# Fitting a nanobody to a helix and loop of YtxJ

How can a binder grip a surface where charged and polar side chains crowd around an aromatic ring, and where water competes for every hydrogen bond? That is the problem posed by a helix and adjoining loop of YtxJ, a bacillithiol system redox-active protein from a Hydrogenedentes bacterium. Every structure and outcome here is computed, and nothing has been measured.

Target sequence: MEELTTPEAAEAFLVRHGDAPVLVFKHSTRCPISAAALRRTEAWLAAKGDDAPPAARVNVVECRAVSNYLSERLGVSHASPQAFLCRSGRPFWHASHGAITGEALDGVETRGIPE

Starting nanobody: QVQLQESGGGLVQAGGSLRLSCAASGGISSILLMAWFRQAPGKAREFAAGIGVIYGRTDYEDSVKGRFTISRDNAKNTMYLQMNSLKPEDTAVYYCAAAELYDPDLRRRPSFYKYWGKGTQVTVSS

Predicted starting complex, target first:
């Protein structure tokens, strides 16, 4: 999972893959809820193998400028932990806290991927 | 402490144009969202247009879309509202407002904004 430390890196990641889905994770370091959600997300990525979307992480406390950028850029209220699935720089799914699960990601990826 | 100063109001005929300015000073590094609200006589203060400070995402109330353009000059810490095709119903006091958070669900609510200017009068004659 790539780490995003500047707004420029975050923007580049969001658009780099065109219409293919990408995953962005807002992580709160040393927060047990965020650590658990990150583990579930990483497990989901590993289970997808070659079908996994490209994924990136923001440590929201250490990189607040990136966290603020993403809130405005994606048009979604801040939360941490928070996960997004995006394509062409636009979110088509997001969830926070306990709603970040492999089951949620499986359901959304199936419905959110264009034909 | 953030201070906001509006300018550019005045009297204009219907169909005319005005450009409002809002200069921000003080602790402006904490500001993530700026907006224009307007208050017509006898009415509540209503959202007109807003702009995010970091990315520049804009938002317009439906009655002003296509006629008003919000913009911001980062170097001057100044927000602008270009108002074209003005109508008598645009007559109001226009207030500059700023918030320390960006939230797409709250950006149109006056209560979300911490800092306010004193307002500038816009009068559109028929």
């Amino acid at each position: 999972m790539e780490e995003l430390t500047t707004p420029e890196a975050a923007e580049a990641f969001l658009v780099r893959h065109g219409d293919a889905p990408v995953l962005v994770f807002k992580h709160s370091t040393r927060c047990p809820i965020s650590a658990a959600a990150l583990r579930r997300t990483e497990a989901w990525l590993a289970a997808k193998g070659d079908d996994a979307p490209p994924a990136a992480r923001v440590n929201v406390v250490e990189c607040r400028a990136v966290s603020n950028y993403l809130s405005e850029r994606l048009g979604v209220s801040h939360a941490s932990p928070q996960a997004f699935l995006c394509r062409s720089g636009r979110p088509f799914w997001h969830a926070s806290h306990g709603a970040i699960t492999g089951e949620a990601l499986d359901g959304v990826e199936t419905r959110g991927i264009p034909e | 402490q953030v201070q906001l100063q509006e300018s550019g109001g005045g009297l204009v005929q219907a169909g005319g144009s005005l450009r409002l300015s809002c200069a921000a000073s003080g602790g402006i590094s904490s500001i993530l969202l700026m907006a224009w609200f307007r208050q017509a006589p006898g009415k509540a203060r209503e959202f007109a247009a807003g702009i995010g400070v970091i990315y520049g995402r804009t938002d317009y109330e439906d009655s002003v879309k296509g006629r008003f353009t919000i913009s911001r000059d980062n170097a001057k810490n100044t927000m602008y509202l270009q108002m074209n095709s003005l109508k008598p119903e645009d007559t109001a006091v226009y207030y500059c407002a700023a918030a320390e958070l960006y939230d797409p669900d709250l950006r149109r609510r006056p209560s979300f904004y911490k800092y306010w200017g004193k307002g500038t009068q816009v009068t559109v004659s028929s």

Numbering runs sequentially along each chain and follows no antibody scheme. The target's site spans Arg64 to Arg73 in the helix and Gly75 to His78 in the loop. All edits are to the binder, and each mutant is built on and compared with the running best, initially the starting nanobody.

## CDR3 and CDR2 around the helix end

In CDR3, Tyr102 rests against target Ser71 and Glu72, while Asp103 hydrogen-bonds to target Ser77. What affinity change is expected from Tyr102Phe with Asp103Ile?

A decrease. The mutant has no reliably modelled pose. Isoleucine cannot replace the carboxylate's bond to Ser77, a plausible cost, but the two edits cannot be separated here.

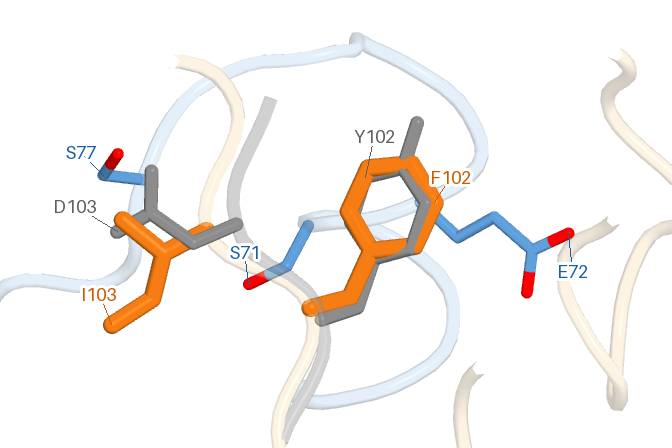
Tyr102Phe and Asp103Ile, laid onto the earlier pose near target Ser71, Glu72 and Ser77, with old side chains gray, new ones orange and target residues blue. Only one of the repeated predictions is pictured each time, with dashes for its possible hydrogen bonds; only those that persist from model to model count as bonds in the text.

In CDR2, Arg57 bonds through its main chain to target Glu72 and through its side chain to the backbone of Glu72 and Arg73, close to Arg73's like charge. Is the binder predicted to be worse after Arg57Gln?

Yes, it is predicted to bind worse, and its placement becomes uncertain. Glutamine removes the repulsion but may lack the reach and donors to engage carbonyls at the helix end.

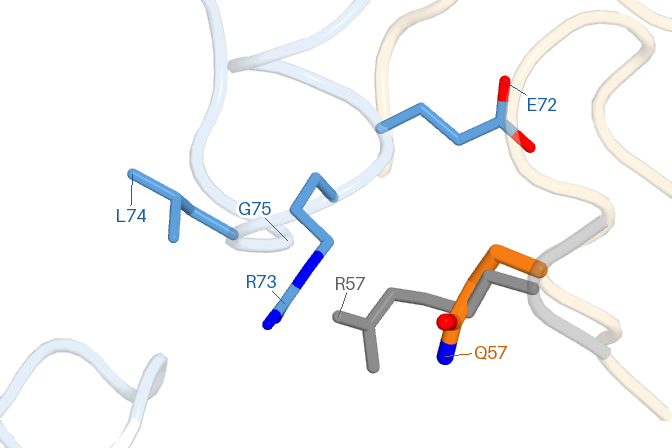
Arg57Gln beside target Glu72, Arg73, Leu74 and Gly75.

Tyr102Leu replaces the ring lying on target Ser71 and Glu72 with a branched chain. Is this mutant expected to be stickier?

No, less sticky, with no dependable pose. A flat ring probably covers this stretch of helix better than leucine can.

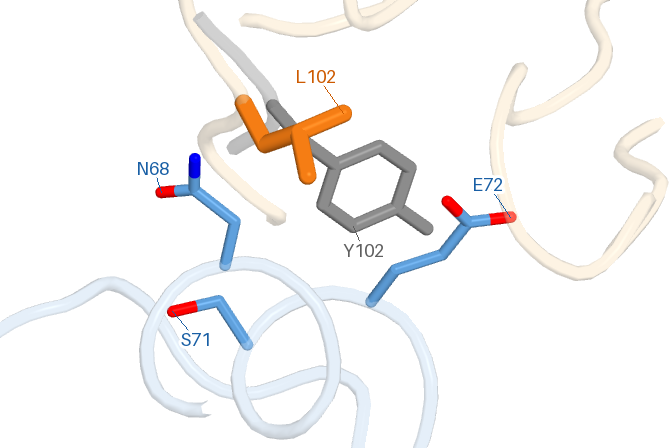
Tyr102Leu, laid onto the earlier pose near target Asn68, Ser71 and Glu72.

Val53 in CDR2 only grazes target Glu72, whereas Arg57 bonds to the helix end. Do Val53His and Arg57Asp together raise, lower or preserve predicted binding?

They lower it, leaving the docking unresolved. Aspartate might attract target Arg73, but it cannot donate to carbonyls and could repel Glu72. Histidine's share of the loss is unknown.

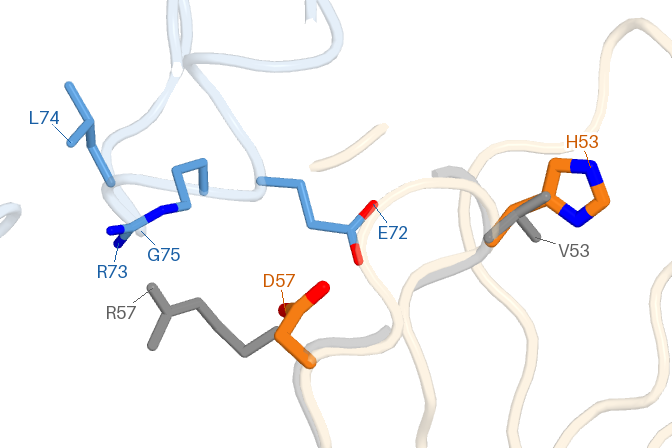
Arg57Asp and Val53His, laid onto the earlier pose near target residues Glu72 to Gly75.

## CDR1 and CDR2 along the helix

Leu32 in CDR1 brushes target Asn68 and Glu72. Is the predicted effect of Leu32Asp on affinity positive, negative or null?

Negative, and no trustworthy pose emerges. The edit removes nonpolar surface and brings an acid near Glu72, and either could be costly.

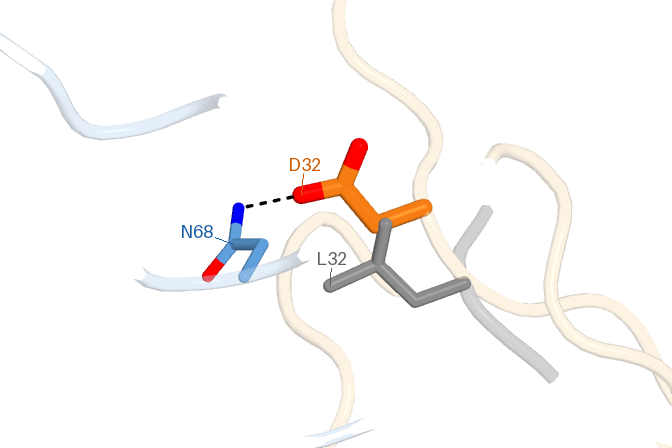
Leu32Asp beside target Asn68.

Arg57Leu puts a hydrocarbon where arginine bonds to the backbone of target Glu72 and Arg73. How is affinity expected to change?

It falls, and the complex is poorly defined. Leucine's side chain makes no hydrogen bonds, so this result, like those for glutamine and aspartate, suggests that arginine's long donor matters.

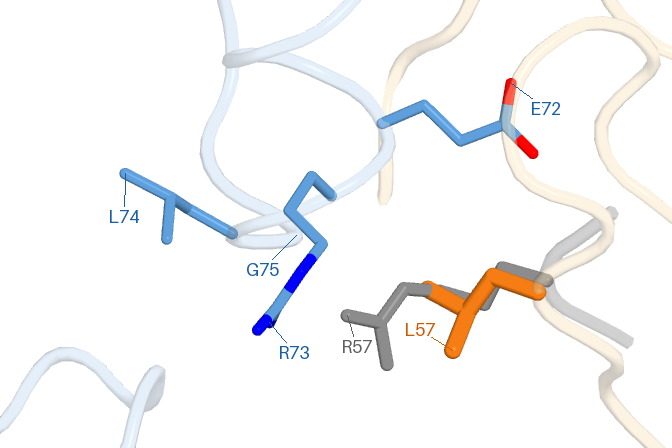
Arg57Leu beside target Glu72, Arg73, Leu74 and Gly75.

Leu32Thr shortens the side chain that skims target Asn68 and Glu72 without adding charge. Is this mutant predicted to bind worse than the running best?

Yes, worse, with no settled pose. Since neutral threonine also loses, the shared problem with aspartate may be too little nonpolar bulk.

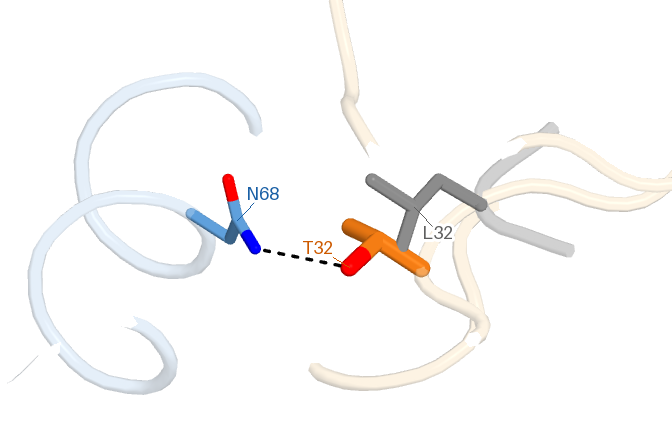
Leu32Thr beside target Asn68.

## The target's loop and the Tyr69 face

Pro104 in CDR3 lies across target Gly75, Val76 and Ser77, while Tyr102 covers Ser71 and Glu72. Are Tyr102Gly and Pro104Leu predicted to make the binder stickier?

No, less sticky, and its position is unclear. Losing both rings probably removes packing and loosens CDR3, though neither edit can be singled out.

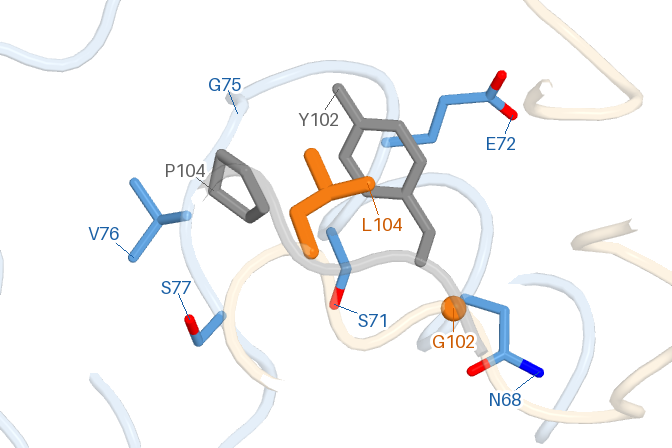
Pro104Leu and Tyr102Gly near target Asn68, Ser71, Glu72 and Gly75 to Ser77.

Tyr55 in CDR2 presses against target Tyr69, Glu72 and Arg73 and bonds to Glu72 through its main chain, while Arg57 holds the helix end. Does swapping them, Tyr55Arg with Arg57Tyr, raise, lower or preserve modelled binding?

It lowers it, with no reliable arrangement of the chains. Arginine at 55 may repel target Arg73, and tyrosine is unlikely to reproduce arginine's bonds at 57. Either could account for the loss.

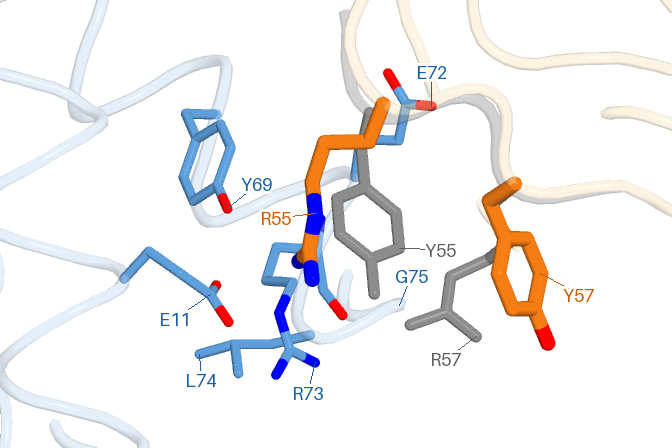
Tyr55Arg and Arg57Tyr, laid onto the earlier pose near target Glu11, Tyr69 and Glu72 to Gly75.

Tyr55Lys alters the contact with target Tyr69, Glu72 and Arg73, and Pro104His alters that with Gly75 to Ser77. Is their expected effect positive, negative or null?

Negative, again without a credible pose. A positive charge may suit position 55 poorly, but losing proline's rigidity could also explain the result.

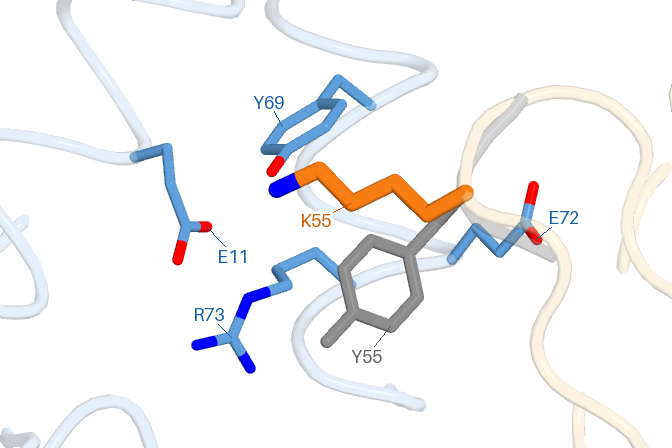
Tyr55Lys, laid onto the earlier pose near target Glu11, Tyr69, Glu72 and Arg73.

Tyr55Ile alone puts a compact hydrocarbon where the ring meets target Tyr69, Glu72 and Arg73. What affinity change is expected?

A large increase, and this mutant becomes the running best. Ile55 keeps the same partners and main-chain bond. Elsewhere, binder Leu32 now packs against target Asn68, Asp103 packs against Ser77, and Arg57 is no longer close to Arg73's charge. The smaller side chain may let the whole nanobody seat better, although its own contacts do not explain the gain.

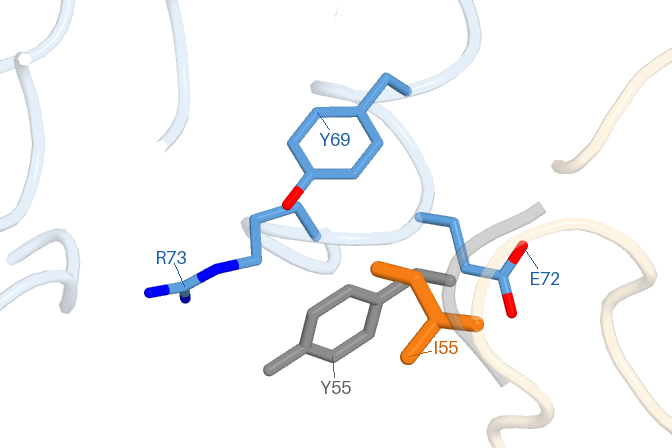
Tyr55Ile against target Tyr69, Glu72 and Arg73.

## The three CDRs around Asn68 and Glu72

In CDR1 of the running best, Ile28 has no lasting contact with the target, and Leu32 touches Asn68. Is the binder predicted to be worse after Ile28Thr with Leu32Phe?

No, it is predicted to bind far better, and both edits carry forward. Phe32 spans target Arg64, Ala65 and Asn68. Binder Ile54 also reaches Ala65, and Tyr102 gains a main-chain bond to Asn68. Thr28 still has no steady contact, so the ring's wider coverage is the likelier cause, but no mutant isolates it.

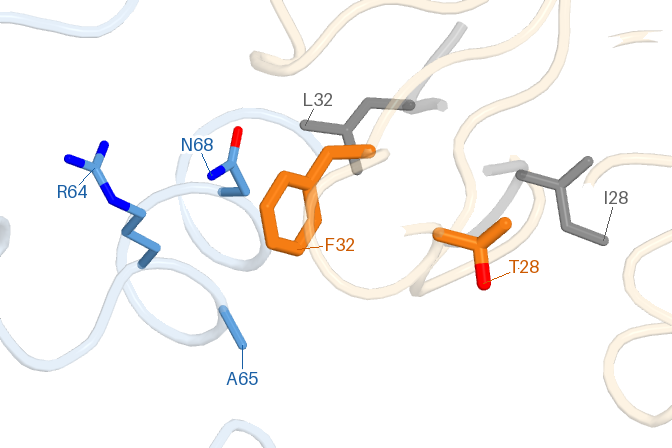
Leu32Phe and Ile28Thr, with target Arg64, Ala65 and Asn68.

Phe32 now covers target Arg64, Ala65 and Asn68, while Glu100 in CDR3 scarcely meets Asn68. Should Phe32Ser with Glu100Trp be stickier in the model?

No, much less sticky, with no convincing pose. Serine fits the pattern of small polar residues faring poorly at 32, though bulky tryptophan might also obstruct the approach.

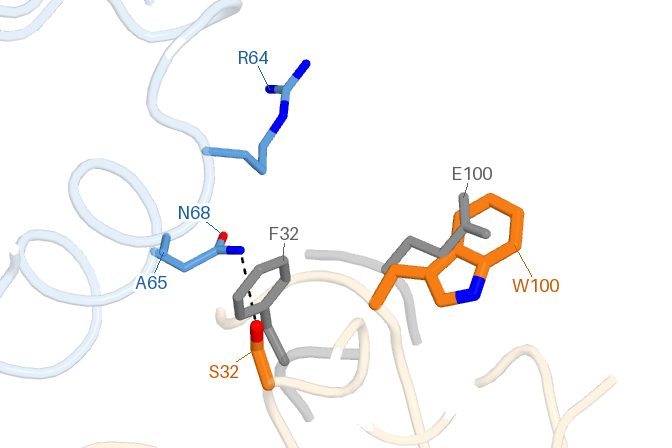
Phe32Ser and Glu100Trp near target Arg64, Ala65 and Asn68.

In CDR2, Gly52 sits just within reach of target Glu72. Ile54 lies on Ala65, Asn68 and Tyr69 and bonds to Glu72 through its main chain. Do Gly52Tyr and Ile54Phe raise, lower or preserve predicted binding?

They lower it sharply, and the binder has no well-defined seat. Two added rings may overcrowd the helix or distort CDR2, but their separate effects are unknown.

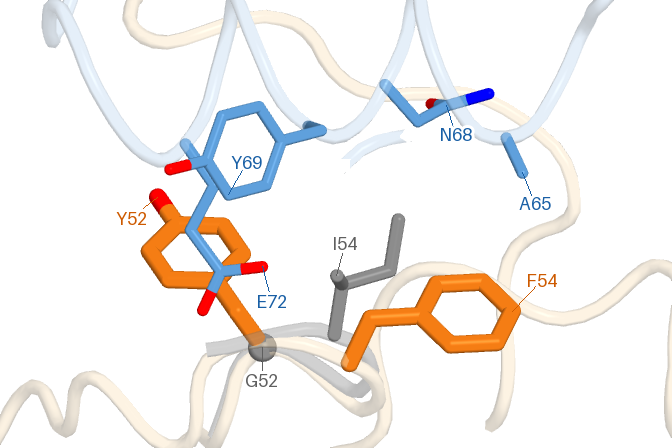
Ile54Phe and Gly52Tyr, laid onto the earlier pose near target Ala65, Asn68, Tyr69 and Glu72.

Val53 lightly touches target Glu72, while Tyr102 rests on Ser71 and Glu72 and bonds to Asn68 through its main chain. Is the predicted effect of Val53Thr with Tyr102Phe positive, negative or null?

Essentially null, so the running best stands. Both new residues keep the old contacts, suggesting that the ring at 102 matters more than its hydroxyl. That casts suspicion on Asp103Ile in the first mutant, although the background differs.

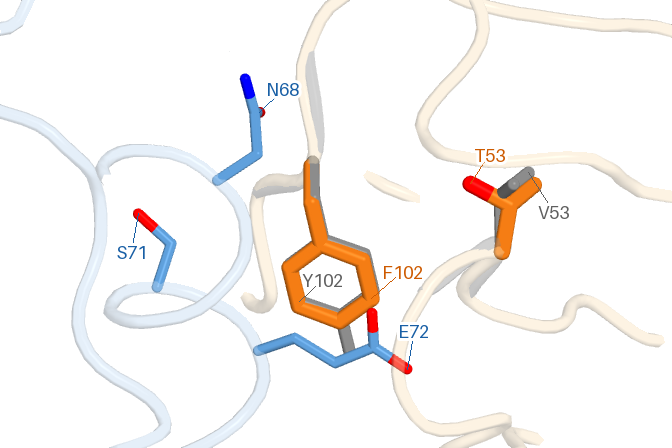
Tyr102Phe and Val53Thr near target Asn68, Ser71 and Glu72.

Ile54Leu moves the branch point of the side chain lying on target Ala65, Asn68 and Tyr69. What change in affinity is expected?

None to speak of, and the edit is not kept. Leu54 retains those partners and the main-chain bond to Glu72, so size and nonpolar character probably matter more than branching.

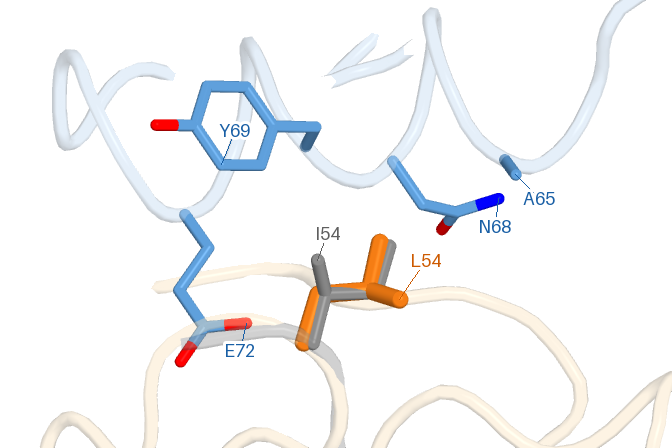
Ile54Leu against target Ala65, Asn68, Tyr69 and Glu72.

## The whole interface

The best design overall carries Ile28Thr, Leu32Phe and Tyr55Ile. It has a confidently modelled interface and is predicted to bind far better than the starting nanobody.

Final sequence: QVQLQESGGGLVQAGGSLRLSCAASGGTSSIFLMAWFRQAPGKAREFAAGIGVIIGRTDYEDSVKGRFTISRDNAKNTMYLQMNSLKPEDTAVYYCAAAELYDPDLRRRPSFYKYWGKGTQVTVSS

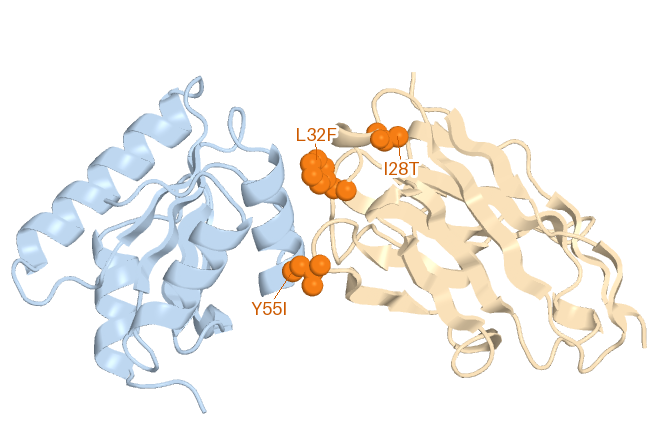
The final complex, with the target pale blue, the binder pale orange and side chains that differ from the start shown as orange spheres.

The predictions favor nonpolar cover along the target's helix: phenylalanine at binder position 32 over Arg64, Ala65 and Asn68, isoleucine or leucine at 54, isoleucine at 55 beside Tyr69, and an aromatic ring at 102 on Ser71 and Glu72. They also favor keeping the main-chain bonds from binder residues 54 to 57 to target Glu72, with arginine at 57 reaching the helix backbone. On the target's loop, binder Leu101 meets His78, Pro104 covers Gly75 to Ser77, and Asp103 and Asp105 bond to Ser77, though none of these four is edited alone.

The predictions argue against small polar residues at 32, replacing Arg57 and losing the ring at 102. Less firmly, because the evidence comes from paired edits, they discourage positive charge at 55, added rings at 52 and 54, and giving up Asp103 or Pro104.